A nanobody against NADPH-dependent 7-cyano-7-deazaguanine reductase

A phenylalanine on a beta strand, with tyrosine, methionine and glutamate side chains nearby, marked the site on the target, NADPH-dependent 7-cyano-7-deazaguanine reductase from Sulfurovum sp. All structures and outcomes here were computed, and none was confirmed by experiment.

Target sequence: MKYGEKEIQEFDINAEENFWPNEHEKNYTINIELPEFMCLCPRSGYPDFAIMKLSYVPDKKVIELKALKLYINSFMYRHISHENSANEIFDALYSQLEPKSMKLIADFNPRGNVHTVIEIDSETF

Starting nanobody: QVQLQESGGGLVQPGGSLRLSCAASGFTSGILLEYWVRQAPEKGLEWVSTIFVKDGTTYYKDSVKGRFTVSRDNAKNTLYLQMNSLKPEDAAQYYCAAVRRRGRALSEYRGQGTQVTVSS

Predicted complex (target, then binder):
């Protein structure tokens, strides 16, 4: 099923069907790269782009990849800063996954010779 | 390096239609998405529409939904914007843009634009 605007606008990251149980007791790291992140500049409305890199060690839950993509795509209509988008994404995923550890790197494309990379790591809390 | 060349702008009456094209050339492998932005006189650049190259998913600014259709011919590396039911507020210089990935970095490219004028 292709992602549509209705699915993005009605998407709830907190819905139970967005996760499945982790059936493994050993620690392992899930690394996911989402190179197509887009949001809108809160001042100008011009698109901002990033490569999002998510790493987590699951406890009881693993996120379903279609759900993750729908959640990330929901930011395409959002007027939101680099720092706020990265933190909102981290907080939402961290709260729902309850992982043993999680790290998000939001590597935004440069603007005006400024390159912003935002790193949020649960192990440094 | 990616070069983008827009065409298809012109003068139309309110309610008319135009089809914009954007031909991409150069190092086009790795283009992830393309988008249209527009700029009216004395205004900033405004996002209009985005298409993702691999899955063809499309997104539109609210004010153009149902009137504009973005599409891409992947074989020709050409982006299109079909604009129907044009309104005076749609008049602007329209730019196509692309986001390309090479390795660990994204690069952005934008064309020189094509003018759309809507007048009675």
């Amino acid at each position: 099923m292709k992602y549509g605007e209705k699915e993005i606008q009605e998407f709830d990251i907190n819905a139970e069907e967005n996760f499945w149980p982790n059936e493994h007791e050993k620690n392992y790291t899930i690394n996911i790269e989402l190179p197509e992140f887009m949001c809108l500049c809160p001042r100008s409305g011009y698109p901002d782009f990033a490569i999002m890199k998510l790493s987590y060690v699951p406890d009881k839950k693993v996120i379903e990849l279609k759900a993750l993509k729908l959640y990330i795509n929901s930011f395409m209509y959002r007027h939101i800063s680099h720092e706020n988008s990265a933190n909102e994404i981290f907080d939402a995923l961290y709260s729902q996954l309850e992982p043993k550890s999680m790290k998000l790197i939001a590597d935004f494309n440069p603007r005006g010779n400024v390159h912003t990379v935002i790193e949020i790591d649960s192990e440094t809390f | 390096q990616v070069q983008l060349q827009e065409s298809g702008g012109g003068l139309v009456q309110p309610g008319g239609s135009l089809r914009l094209s954007c031909a991409a050339s150069g190092f086009t492998s790795g283009i992830l998405l393309e988008y249209w932005v527009r700029q009216a006189p004395e205004k900033g650049l405004e996002w209009v529409s985005t298409i993702f190259v691999k899955d063809g998913t499309t997104y539109y600014k609210d004010s153009v939904k149902g009137r504009f259709t973005v599409s891409r011919d992947n074989a020709k590396n050409t982006l299109y914007l079909q604009m129907n039911s044009l309104k005076p507020e749609d008049a602007a210089q329209y730019y196509c843009a692309a986001v390309r990935r090479r390795g660990r970095a994204l690069s952005e490219y934008r064309g020189q634009g094509t003018q759309v004028t809507v007048s009675s």

Numbering runs sequentially along each chain, with no antibody scheme. In the starting model, the binder's CDR1 and CDR3 loops surrounded target Phe49, CDR2 lay against target Met76, and the framework covered target Tyr46.

When the binder took on F52L+D55S+R104S, its predicted engagement with the target was greatly impaired. In CDR2, Phe52 had rested on target Glu36 and Met76, and Asp55 had paired with target Lys69, while Arg104 in CDR3 only grazed the surface. The mutant could not be placed reliably, so the cause remained unclear.

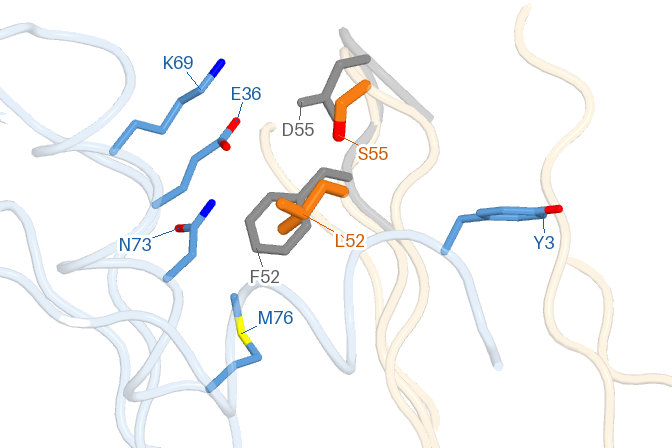
F52L+D55S near target Glu36, Lys69 and Met76, with old side chains gray, new ones orange and target residues blue. These views use one predicted model apiece and draw its polar contacts as dashes; the text goes by what most predictions agree on, which may be fewer bonds.

Y59Q+E108R gave a much worse predicted binder. In CDR2, Gln59 traded the tyrosine's packing against target Ile8, Met76 and Tyr77 for hydrogen bonds to His79 and the Tyr77 backbone. The charge reversal in CDR3 removed a salt bridge to target Arg111, and the binder adopted a different pose.

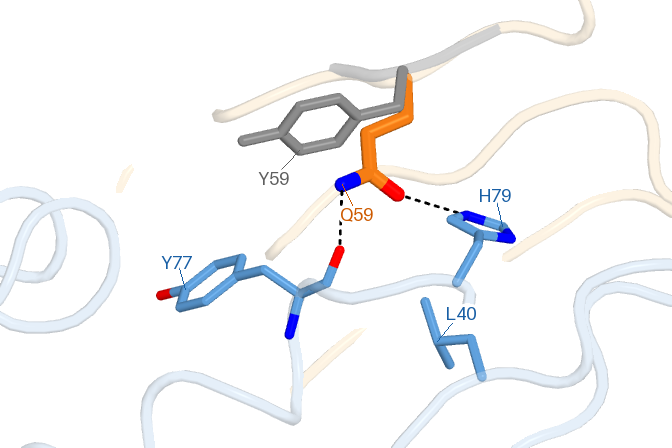
Y59Q near target Leu40, Tyr77 and His79, with the old binder laid onto the new pose.

Introducing F52R raised predicted binding, and this mutant became the running best. Where the phenylalanine had simply leaned on target Glu36 and Met76, Arg52 formed a salt bridge with Glu36 and a hydrogen bond to Asn73. A long, positively charged hydrogen-bond donor probably suited this polar patch better.

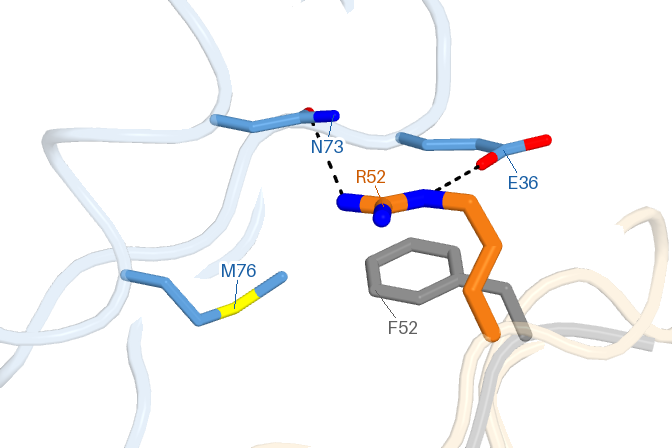
F52R beside target Glu36, Asn73 and Met76.

Against the running best, R52K+R101E lost heavily on predicted affinity, and no dependable pose emerged. Lysine kept the charge at binder position 52, but Arg101 in CDR3 had paired with target Glu33, which a glutamate might repel. The two effects could not be separated.

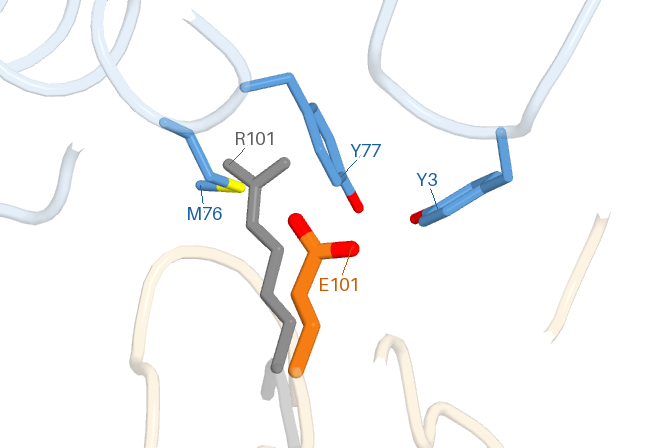
R101E with target Tyr3, Met76 and Tyr77, the old binder laid onto the new pose.

With L33H+Y35I+V99M, modelled engagement was severely impaired. Binder Leu33 and Tyr35 in CDR1 and Val99 in CDR3 had all touched target Phe49. Reshaping them together may have spoiled the fit around that ring, though the mutant's placement was too uncertain to tell.

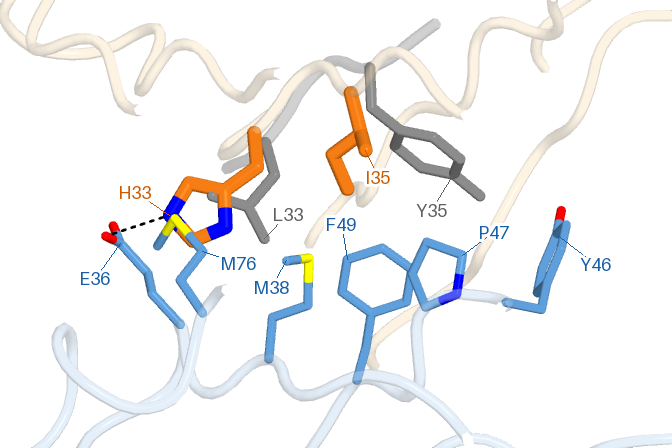
L33H+Y35I near target Tyr46, Pro47 and Phe49.

L33F+V99I+R104S made a slightly better predicted binder and was carried forward. Binder Phe33 and Ile99 both stayed on target Phe49, with Phe33 also reaching Glu36 and Met76. Ser104 removed a positive charge from beside target Lys53. Fuller packing or reduced repulsion could have supplied the small gain.

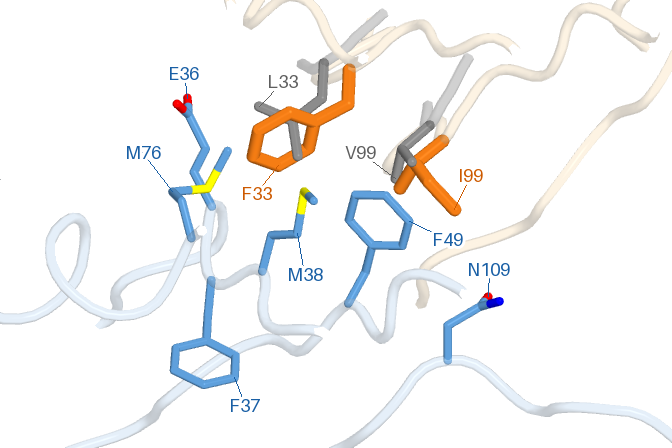
L33F+V99I near target Glu36, Phe49 and Met76.

Introducing R52G lowered predicted binding. Lacking a side chain, binder Gly52 gave up the links to target Glu36 and Asn73 and made no lasting contact, which suggested that those links mattered.

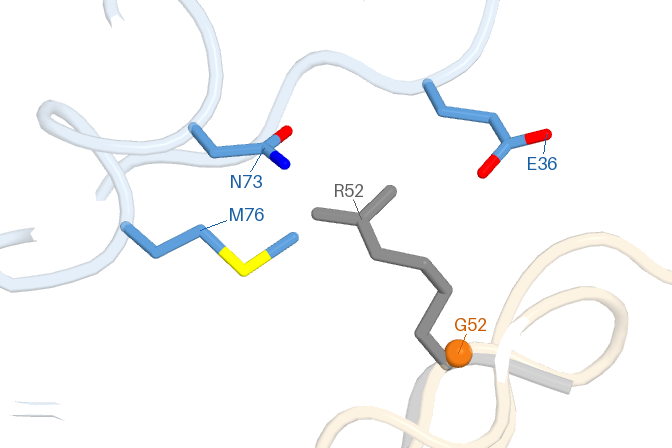
R52G beside target Glu36, Asn73 and Met76.

Against the running best, R52M+I99V+S104R lost on predicted affinity. Binder Met52 lay against target Glu36 and Met76 without polar bonds, Val99 still met target Phe49, and Arg104 returned a positive charge near target Lys53. Both electrostatic changes plausibly hurt.

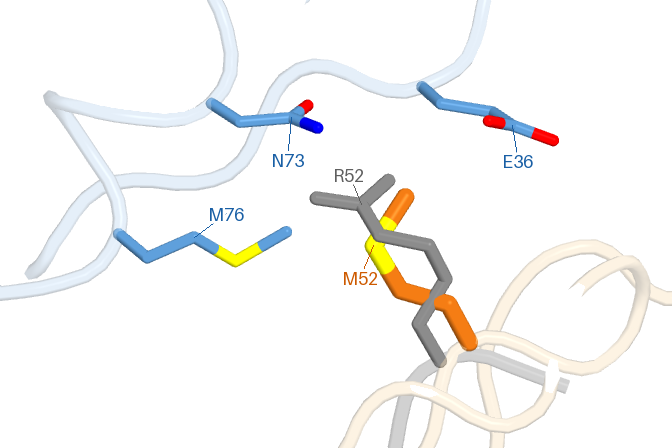
R52M beside target Glu36, Asn73 and Met76.

When the binder took on L32R+R52Q, predicted engagement was roughly preserved, and the running best stood. Binder Gln52 hydrogen-bonded to target Glu36, while Arg32 in CDR1 gave up the leucine's contact with target Pro35 and took over the salt bridge. Glu36 could apparently accept its positive partner from either loop.

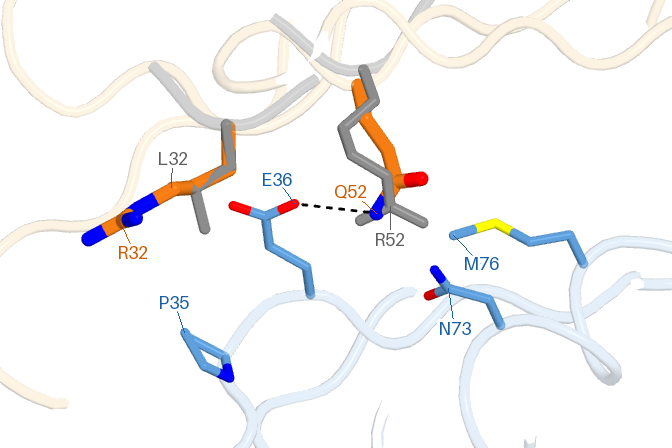
L32R+R52Q near target Pro35, Glu36, Asn73 and Met76.

F33Y+R52K+I99A gave a far worse predicted binder. Its Tyr33 kept the ring's packing partners and added a bond to the backbone of target Glu36, Lys52 still reached target Glu36 and Asn73, and Ala99 still touched target Phe49. These contacts did not explain so large a loss, although alanine offers less packing surface.

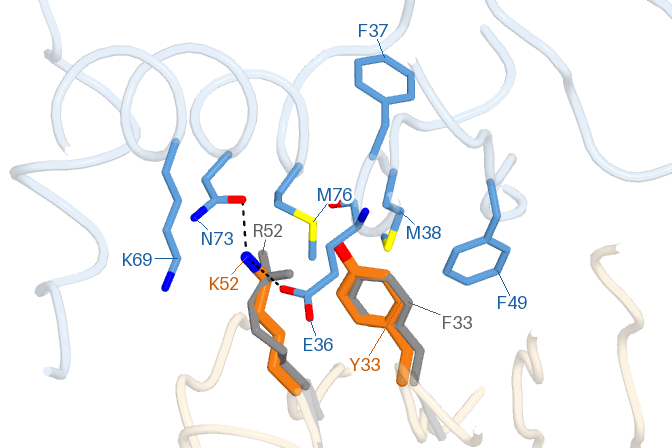
F33Y+R52K near target Glu36, Phe49, Asn73 and Met76.

Introducing Y59M left predicted binding essentially intact, and the mutation was not kept. Binder Met59 covered target Met76 and Tyr77 as the tyrosine had, and also reached Met38. A flexible hydrophobic chain seemed an adequate substitute for the ring.

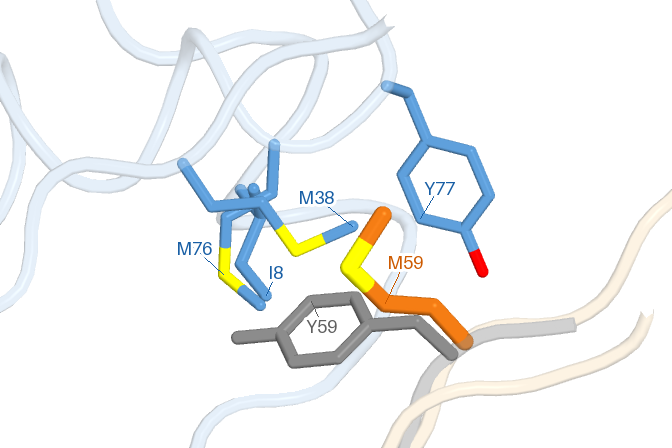
Y59M among target Ile8, Met38, Met76 and Tyr77.

Against the running best, R101L lost badly on predicted affinity, leaving no credible pose. Binder Arg101 had lain along target Pro35 and Ile51 while pairing with Glu33. This single mutation suggested that hydrophobicity could not replace arginine's charge and reach.

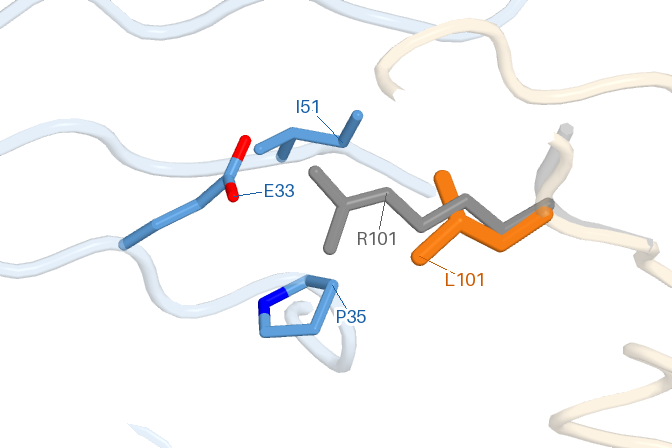
R101L near target Glu33, Pro35 and Ile51.

With R52D, modelled engagement was greatly impaired. Binder Asp52 lost the arginine's bonds and put a negative charge beside target Glu36. Repulsion would explain why it fared worse than glycine.

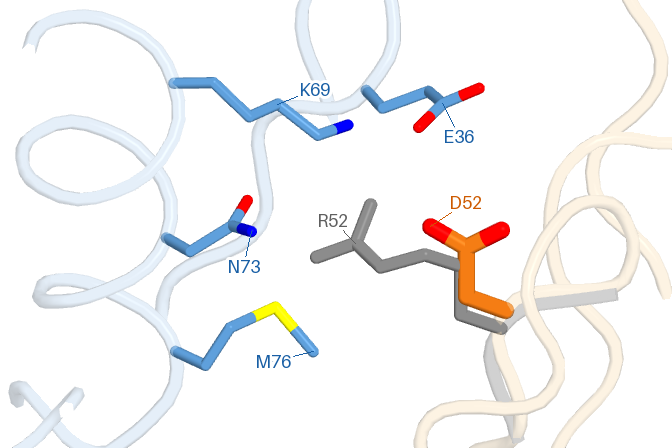
R52D near target Glu36, Lys69, Asn73 and Met76.

T50Y+Y59M made a much worse predicted binder. In CDR2, Thr50 had touched only target Met38, whereas Tyr50 also reached Leu40, Pro47 and Phe49. Meanwhile, binder Leu32 came away from target Pro35 and Glu36. Since Y59M alone had been neutral, the bulky Tyr50 was the likelier cause, despite its added contacts.

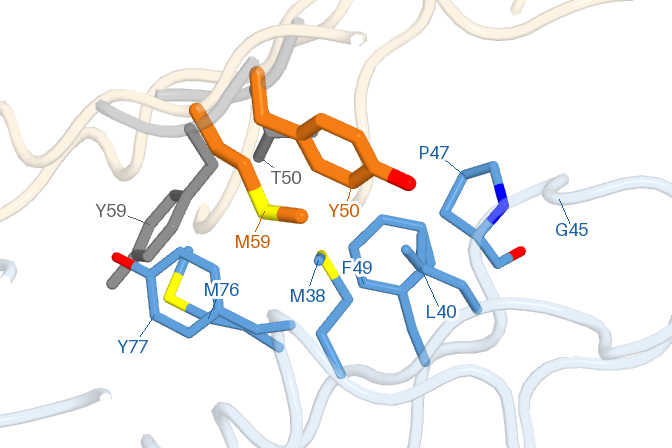
T50Y+Y59M near target Met38, Pro47, Phe49 and Tyr77.

Introducing T58Y+I99F+L106K sharply lowered predicted binding. In CDR3, Leu106 had nestled against target Phe49, Ala50, Ile51 and Asn109, but Lys106 found no stable partner. The pose shifted, with Tyr58 in CDR2 meeting target Tyr3 and Gly4, and binder Phe99 touching target Phe49 and Asn109. Placing a charge on a largely nonpolar patch was one plausible cause.

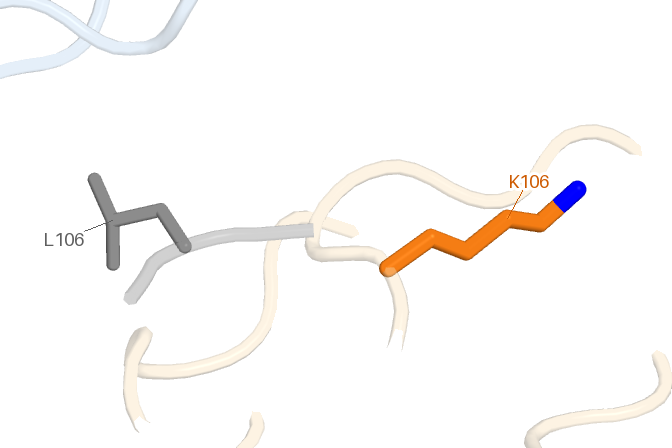
L106K with the old binder laid onto the new pose and no target residue close enough to draw.

Against the running best, T50M+L106H lost heavily on predicted affinity. Binder His106 retained the leucine's partners and added hydrogen bonds, while Met50 extended from target Met38 to Pro47 and Phe49. However, binder Tyr35 lost target Pro47, and framework Leu45 lost target Tyr46. A larger residue at position 50 may again have disturbed its neighbours, but neither mutation was tested alone.

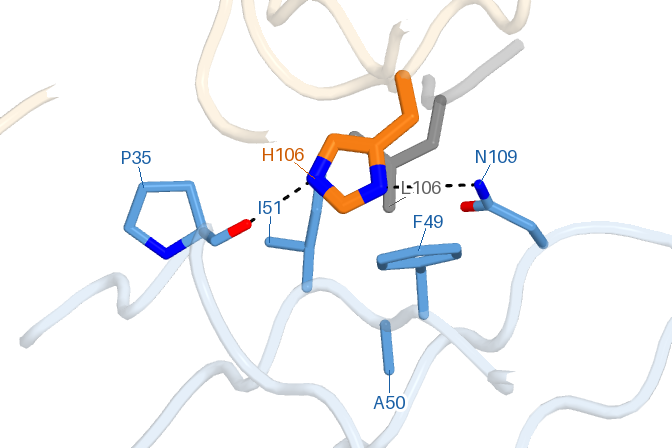
L106H among target Pro35, Phe49, Ala50, Ile51 and Asn109.

When the binder took on Y35N, predicted engagement was impaired. Its Asn35 still touched target Phe49 but no longer Pro47, probably because the small polar side chain could not span both rings.

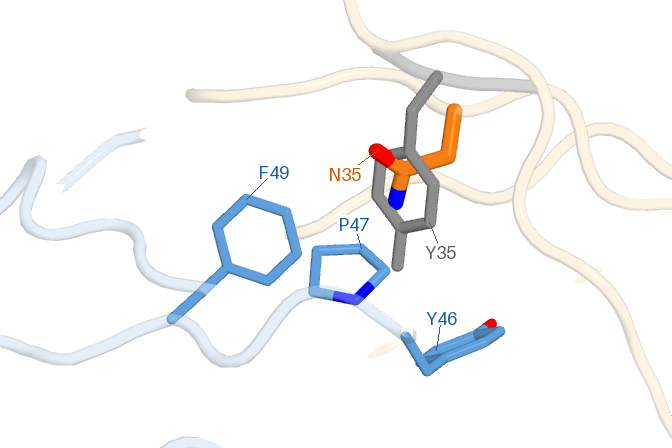
Y35N beside target Tyr46, Pro47 and Phe49.

G30N+D55S gave a better predicted binder and became the running best. Neither position, in CDR1 and CDR2 respectively, held a persistent target contact before or after, so direct contacts did not explain the gain. The effect may have been indirect: binder Tyr35 regained a hydrogen bond to target Tyr46, and binder Phe33 exchanged target Met76 for Met38.

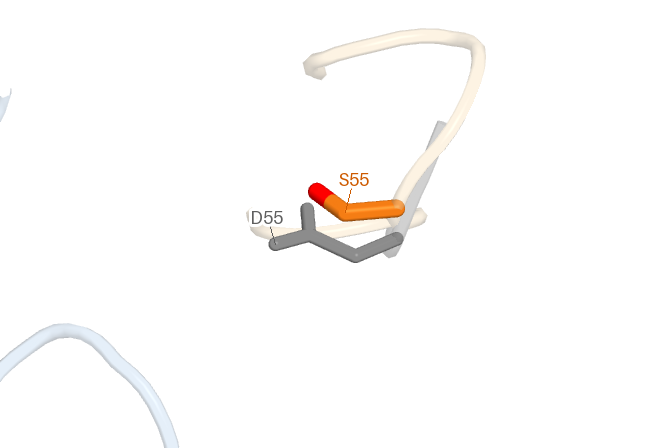
D55S, with no target residue close enough to draw.

Introducing Y35F+R101Y+E108F greatly lowered predicted binding, and the mutant had no trustworthy pose. The mutations removed the groups through which binder Tyr35 and Glu108 had hydrogen-bonded to target Tyr46, along with the charge facing target Glu33. Any of these losses could have contributed.

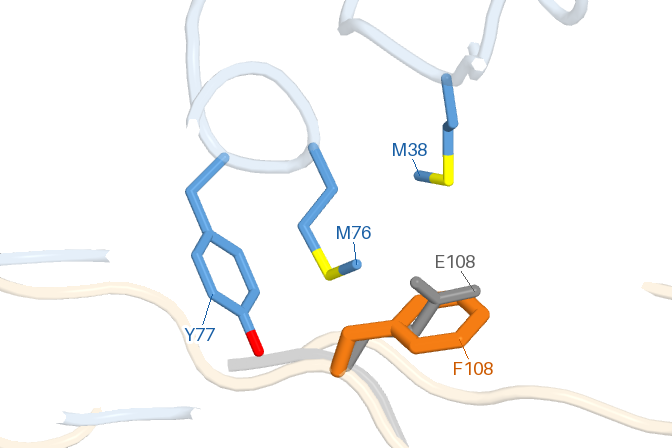
E108F with target Met38, Met76 and Tyr77, the old binder laid onto the new pose.

The overall best design carried G30N+L33F+F52R+D55S+V99I+R104S and was predicted to bind far better than the start, with a confidently modelled interface.

Final nanobody: QVQLQESGGGLVQPGGSLRLSCAASGFTSNILFEYWVRQAPEKGLEWVSTIRVKSGTTYYKDSVKGRFTVSRDNAKNTLYLQMNSLKPEDAAQYYCAAIRRRGSALSEYRGQGTQVTVSS

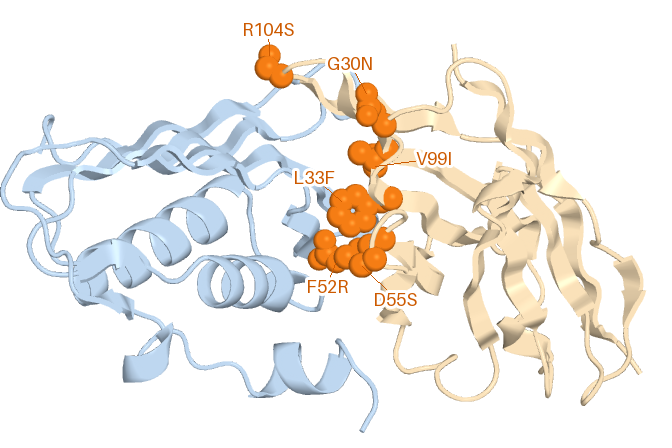
The final complex, with the target pale blue, the binder pale orange and side chains that differ from the start as orange spheres.

The predictions favored hydrophobic cover for target Phe49, supplied by binder Phe33, Tyr35, Ile99 and Leu106. Beside it, target Tyr46 took packing from framework Val37 and Leu45 and hydrogen bonds from binder Tyr35 and Glu108. Binder Trp47 and a small Thr50 covered target Met38, and either tyrosine or methionine at binder position 59 suited target Met76 and Tyr77. The target's glutamates were best met by positive partners: binder Arg101 for Glu33, and Arg52 for Glu36, with Arg32 plus Gln52 a comparable alternative.

Single mutations argued against glycine or aspartate at binder position 52, leucine at 101 and asparagine at 35. Less certainly, because they came with other changes, the predictions also disfavored bulk at position 50, polar or charged replacements for Leu106, and the loss of Glu108.